# Mutating a minibinder against a putative pterin-4-alpha-carbinolamine dehydratase

Our target is the putative pterin-4-alpha-carbinolamine dehydratase of Dechloromonas aromatica.

Target sequence: MATSCNLADRQCTPCEGGIAPLENSVAAVMLDTLPGWTLDGQRLDKTYVFRNHYEAMAFVNAIAWVSHRENHHPELIVGYKDVRVRYWTHAIGGLSENDFICAAKLEKLLEI

Starting binder: MRKLFLAIRLAQLFERLRGEYGPDDDDMPDFSETLSFFDDDGNEVTFTFVRFNGDFYLLILWSN

Structure prediction before any mutation:
């Protein structure tokens, strides 16, 4: 059984259709652990702003790496120095634990 | 690892286009151009290259 001590340490698992998105109360608890993330239309959303284009591109490539390893991908809107990241789970049309796990992993990337 | 390689290639193209046309280049109209492919796992990946209001954006969307 996975623990909830640290979302970034968990691994995404396949999410099949036919199950309901996370209840709002559960999503709210997970959201509270993710500074700067908001819910926007049943999607987990954050925009990162960097000092220059190269840091933004480095972050995009790191996101691609995490997404590949987890087999769970955000929508990315990549500007010159900003990157908007939006997570949701297509198979269920809403939020799953994977969305929050991946968002936490992105936060971890910036702590180093 | 095709996704990571492609993302790097598109980021390099995006940098080139921004260097050539900049946000204050009035001669270049806004546009949107989309490319799609399937990765090794069967996910559809869509890249949309956008110039909007003088700025360039790269939208990347996976089917999962």
């Amino acid at each position: 059984m996975a623990t909830s001590c640290n979302l970034a340490d968990r691994q995404c698992t396949p999410c099949e259709g036919g199950i309901a998105p996370l209840e709002n109360s559960v999503a709210a608890v997970m959201l509270d652990t993710l500074p700067g993330w908001t819910l926007d239309g049943q999607r987990l959303d954050k925009t990162y702003v960097f000092r220059n284009h190269y840091e933004a591109m480095a972050f995009v490539n790191a996101i691609a790496w995490v997404s590949h390893r987890e087999n769970h991908h955000p929508e990315l809107i990549v500007g010159y120095k900003d990157v908007r990241v939006r997570y949701w789970t297509h198979a269920i049309g809403g939020l799953s634990e994977n969305d929050f796990i991946c968002a936490a992993k992105l936060e971890k990337l910036l702590e180093i | 690892m095709r996704k990571l390689f492609l993302a790097i290639r598109l980021a390099q193209l995006f940098e080139r286009l921004r260097g050539e046309y900049g946000p204050d280049d009035d001669d270049m109209p806004d546009f949107s151009e989309t490319l799609s492919f399937f990765d090794d796992d069967g996910n559809e990946v869509t890249f949309t290259f956008v110039r909007f209001n003088g700025d360039f954006y790269l939208l990347i969307l996976w089917s999962n």

Every structure and outcome here is computed, so the verdicts reflect predicted interface scores and not measured affinities.

## A7T and L58Y

We begin with A7T in the binder's first helix and L58Y in its third strand. The result is a poorer predicted binder than the start. Neither sequence can be placed reliably on the target, so contacts cannot explain the difference, and we cannot separate the two mutations. The start remains the current lead.

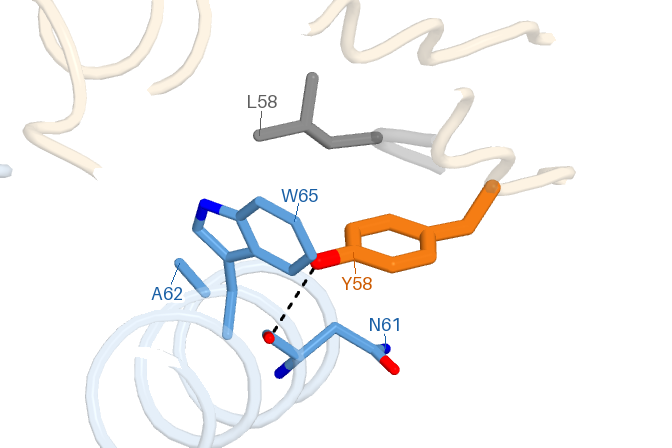
L58Y near target Asn61, Ala62 and Trp65, with the old binder laid onto the new pose, the old side chain gray, the new one orange and target residues blue. Dashes in these pictures mark polar contacts in a single prediction; the text follows the consensus of the predictions, so the two can differ.

## L61R

Now take L61R, also in the third strand. Predicted affinity increases. The binder acquires a well-defined placement, in which its Arg61 forms a salt bridge with target Glu75. Leucine has no way to pair with a carboxylate, so supplying a polar partner plausibly explains the gain. We carry L61R forward.

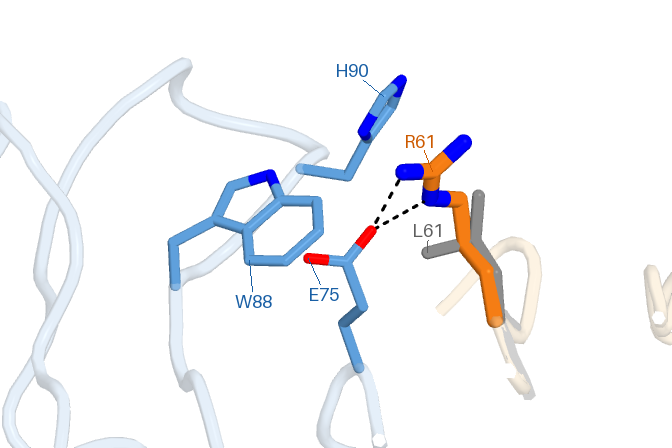
L61R with target Glu75, Trp88 and His90.

## R61K

What about lysine at the same position? With R61K, predicted binding is essentially unchanged. Lys61 keeps the salt bridge to target Glu75 and also rests against that residue, suggesting that either positive side chain serves. Contacts appear elsewhere, including binder Lys3 against target His68, without a net benefit. We keep arginine.

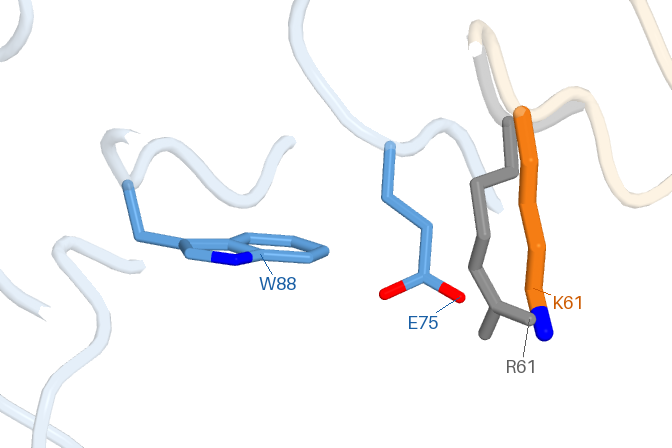
R61K beside target Glu75 and Trp88.

## L59I

L59I moves a side-chain branch closer to the backbone of the third strand. The design is about level with the current lead by the score. Leu59 only grazes target Leu76 and Ile77, whereas Ile59 sits against Ile77. The binder's helix gains contacts too, but its Asn64 loses a hydrogen bond to the backbone of target Asn71. These changes may offset one another, and the current lead stands.

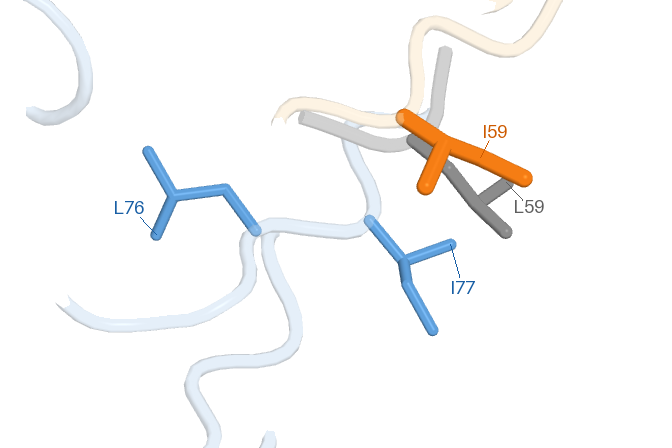
L59I alongside target Leu76 and Ile77.

## L58R

Next door, L58R puts a charge into the strand. Predicted affinity decreases sharply. Binder Leu58 shares a backbone hydrogen bond with target Val78, while the arginine variant has no dependable placement. Arginine could make the same backbone bond, so the likely trouble is fitting a long, charged side chain into nonpolar surroundings. Leucine stays.

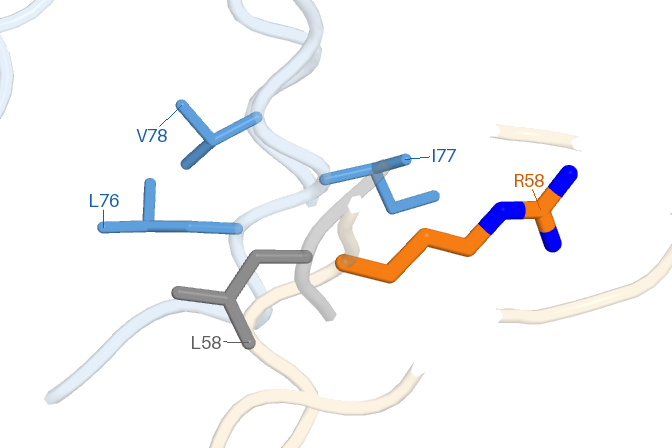
L58R with target Leu76, Ile77 and Val78.

## A7N and W62L

This design combines A7N in the helix with W62L in the third strand. Predicted binding is reduced. In the current lead, Ala7 lightly brushes target Met57 and Asn61, and Trp62 lies across target His73, Pro74 and Leu76. After the mutations, the binding arrangement is uncertain. Losing the broad indole ring is a plausible cause, although the polar Asn7 could contribute. Neither mutation is kept.

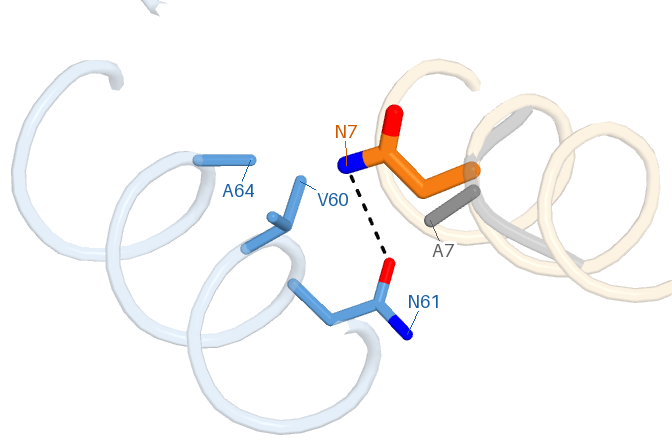
A7N near target Val60, Asn61 and Ala64.

## R2K, S36T, L58V and S63P

Here R2K, S36T, L58V and S63P arrive together. Predicted affinity stays about the same. Binder positions 2, in the helix, and 36, in the first strand, make no lasting target contact before or after. Val58 preserves the backbone bond to target Val78. In the terminal loop, Ser63 merely skims target His90, whereas Pro63 hydrogen-bonds to it through the backbone. The set appears tolerated but is not adopted.

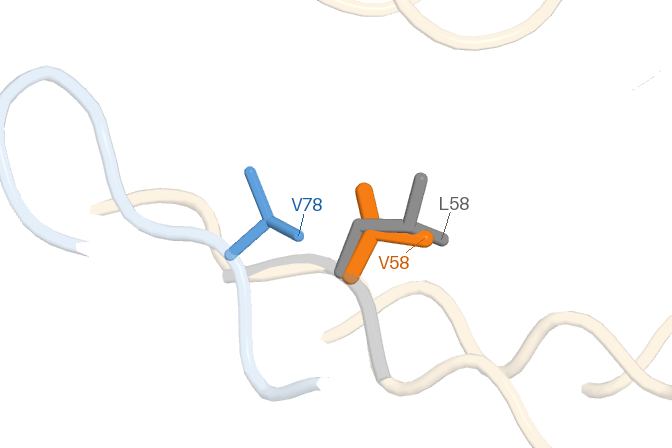
L58V beside target Val78.

## K3L and W62N

Next come K3L in the helix and W62N in the third strand. This design is slightly inferior by the score. Lys3 has only a glancing contact with target Asn61 to lose, but a small, polar asparagine is unlikely to cover target His73, Pro74 and Leu76 as Trp62 does. That reading is tentative, because the new placement is unreliable and two residues change at once. We retain the current lead.

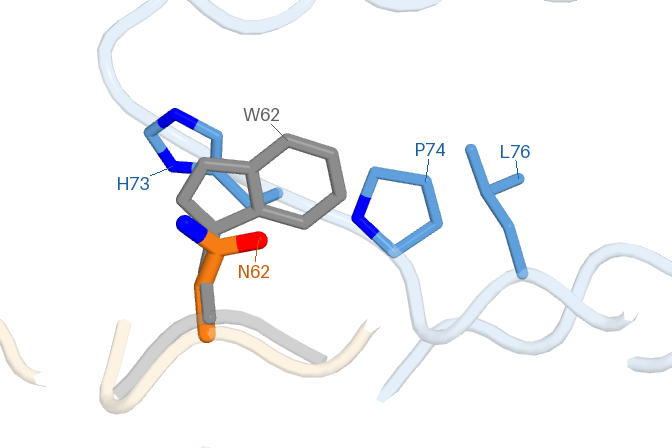
W62N with target His73, Pro74 and Leu76.

## K3Y and S63H

K3Y and S63H add rings to the helix and terminal loop. Together they give a poorer predicted binder. Lys3 and Ser63 scarcely reach target Asn61 and His90, respectively, and the variant does not settle into a trustworthy position. The contacts offer no clear explanation, and both mutations are dropped.

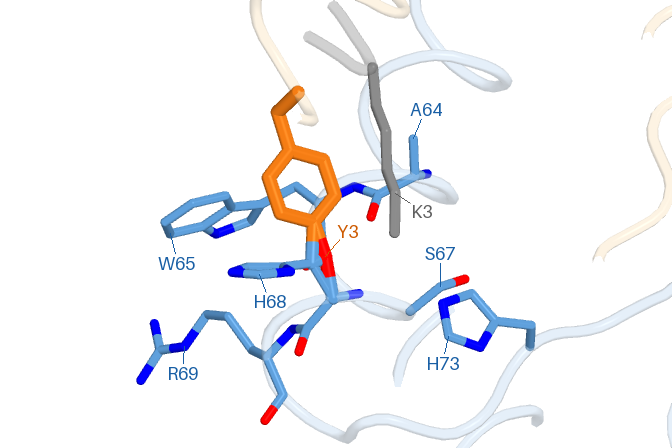
K3Y amid target residues including Trp65, His68 and His73.

## L58V and L59I

Now we see L58V and L59I side by side. Predicted binding is improved. Val58 maintains the backbone bond to target Val78, and Ile59 replaces leucine's faint contacts with packing against target Glu75 and Ile77. Binder Lys3 also meets target His68.

Both new residues are beta-branched, a shape that favors strands, so they may steady the segment that pairs with the target. Recall that L59I alone makes little difference, as does the earlier set containing L58V. The benefit seems to depend on the combination, which becomes the current lead.

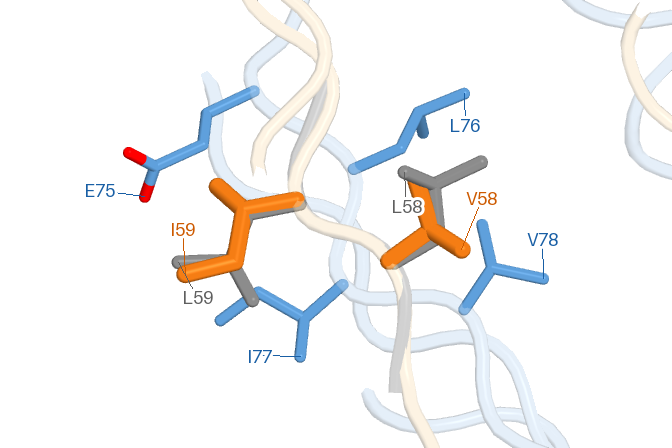
L58V and L59I opposite target Glu75, Leu76, Ile77 and Val78.

## M1L and E15L

M1L changes the binder's first residue, and E15L changes its first helix. Predicted affinity increases greatly. Neither Met1 nor Glu15 holds a consistent target contact. By contrast, Leu1 nestles against target Trp65 and His68, and Leu15 against target His53, Val78 and Gly79.

Between them, binder Ile8 now reaches target Val60, and binder Gln12 engages target His53 and Met57, although the Lys3 contact with His68 disappears. The leucines may anchor the helix at two separate, largely nonpolar patches. We cannot divide the credit, and both go forward.

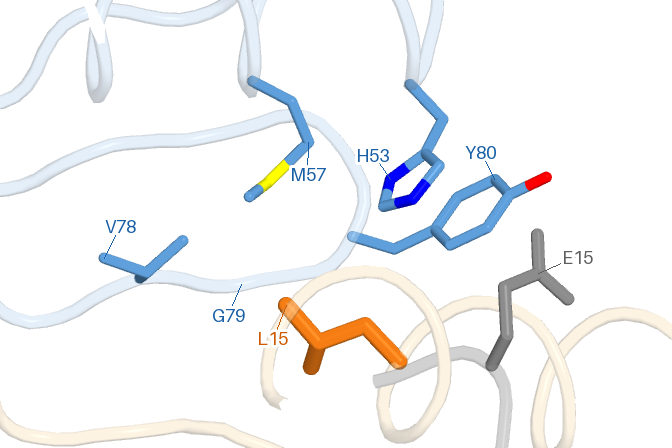
E15L with target His53, Met57, Val78, Gly79 and Tyr80, the old binder laid onto the new pose.

## S63D

S63D places an acid in the terminal loop. Predicted binding is slightly reduced. Serine's marginal contact with target His90 vanishes, and neighboring binder Asn64 loses hydrogen bonds to target Asn71 and His73. Aspartate may shift this end of the chain, though the lost bonds need not be the cause. We keep serine.

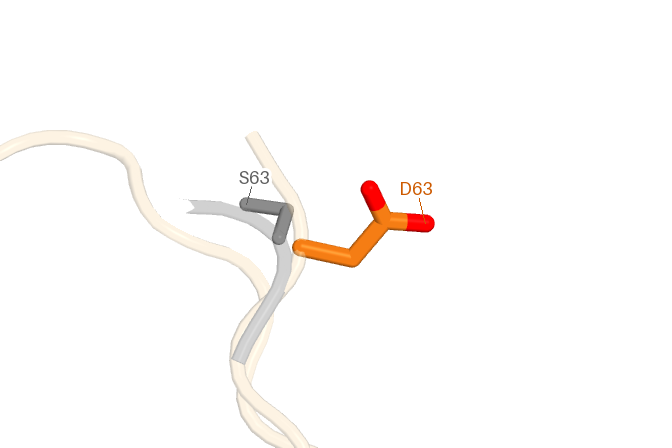
S63D, with no target residue close enough to be drawn.

## N43D

N43D swaps an amide for an acid in the second strand. The design is comparable to the current lead by the score. Either residue only just reaches target Asn71 and His73. Binder Leu1 loses its contact with target Trp65, and binder Asn64 again gives up hydrogen bonds, which warns us that a lost contact does not always carry a predicted cost. Asn43 stays.

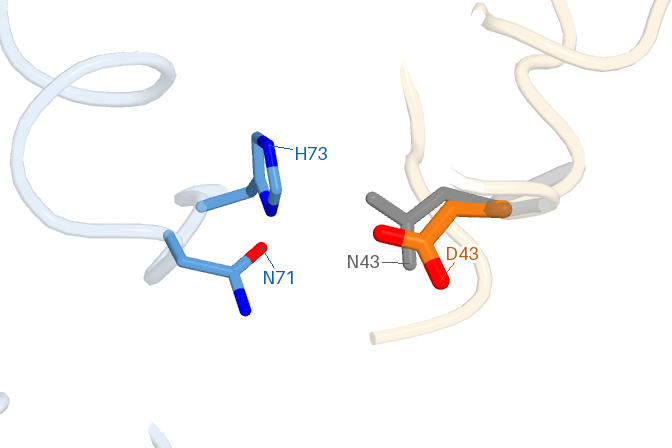
N43D near target Asn71 and His73.

## R61H

We return to the third strand with R61H. Predicted binding is more or less unchanged. Arginine's packing and salt bridge with target Glu75 give way to a hydrogen bond, and the histidine ring leans on target Trp88 and His90. Arginine, lysine and histidine all offer Glu75 a polar partner, so that may matter more than a full charge. Arg61 remains.

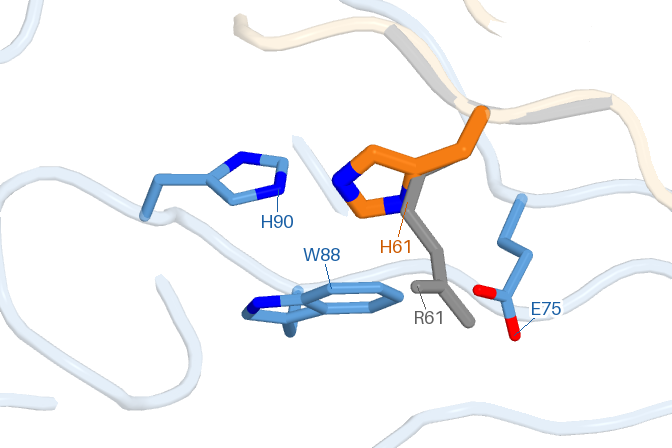
R61H among target Glu75, Trp88 and His90.

## R18M

R18M removes a charge from the first helix. This is a slightly better predicted binder. Neither side chain keeps in contact with the target, so the effect is presumably indirect. Binder Glu20 gains a hydrogen bond to target Tyr80 while binder Leu15 loses its packing with target His53, a trade that does not clearly explain the result. R18M joins the current lead.

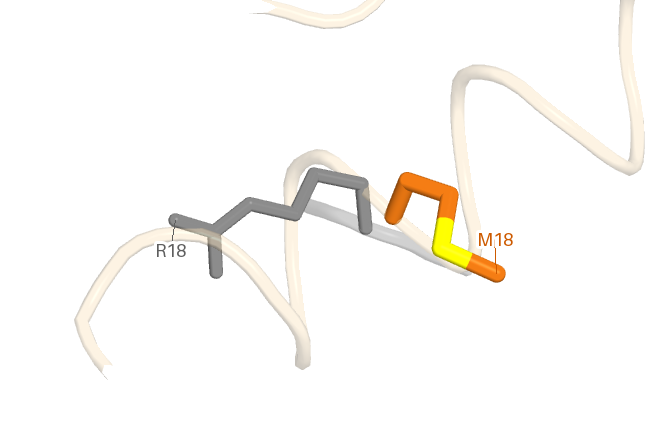
R18M, with no target residue near enough to show.

## G19A, D26E, D41N and F52D

Consider G19A, D26E, D41N and F52D together. The design is superior by the score. In the helix, Gly19 hardly reaches target Tyr80, while alanine packs against it and generally suits a helix better. Loop residue Asp41 only brushes target His68 and Asn71, whereas Asn41 hydrogen-bonds to Asn71. Positions 26, in a loop, and 52, in the second strand, have no persistent target contact in either form.

Elsewhere, binder Phe56 meets target Tyr80 and Leu15 regains target His53, while hydrogen bonds from binder Gln12, Arg16 and Glu20 are lost. Ala19 and Asn41 are plausible contributors, but neither is tested alone. All four mutations are kept.

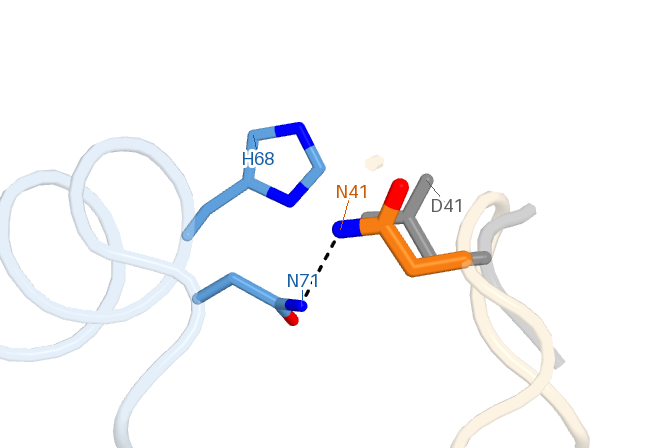
D41N beside target His68 and Asn71.

## The resulting design

The best design overall carries M1L, E15L, R18M, G19A, D26E, D41N, F52D, L58V, L59I and L61R. It is a far better predicted binder than the start, and its interface is modelled with confidence.

Final sequence: LRKLFLAIRLAQLFLRLMAEYGPDDEDMPDFSETLSFFDDNGNEVTFTFVRDNGDFYVIIRWSN

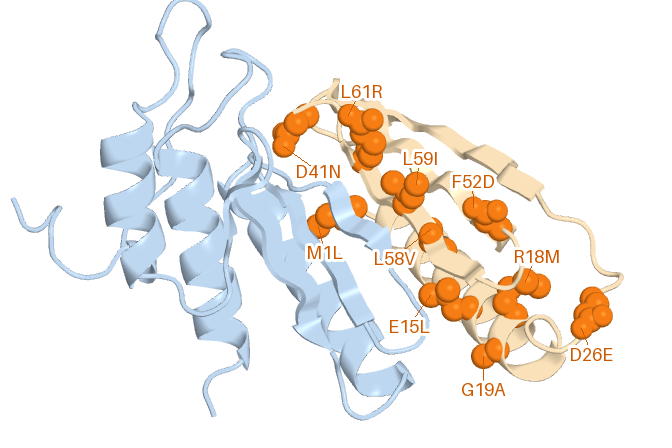
The whole final complex, with the target pale blue, the binder pale orange and side chains that differ from the start as orange spheres.

## What this target wants from a binder

The predictions favor a binder strand paired with the target's own, with the backbones of binder Val58 and Ile60 bonded to target Val78 and Leu76. They prefer beta-branched, nonpolar residues at binder positions 58 and 59 together. Position 61 suits arginine, lysine or histidine as a partner for target Glu75, and position 62 appears to suit a broad ring over target His73, Pro74 and Leu76.

They also favor nonpolar contacts along the binder's helix and just before it. Leu1 meets target Trp65 and His68, Leu4 and Phe5 meet target Ala64, and Ile8 meets target Val60. Farther along, Leu15 lies against target His53, Val78 and Gly79, and Ala19 against target Tyr80. Binder asparagines 41, 43 and 64 supply hydrogen bonds to target Asn71.

The clearest thing to avoid, by these predictions, is arginine at binder position 58, with a milder warning against aspartate at 63. Replacing Trp62, or introducing Tyr58, Tyr3 or His63, also accompanies reduced predicted binding, though always alongside another mutation.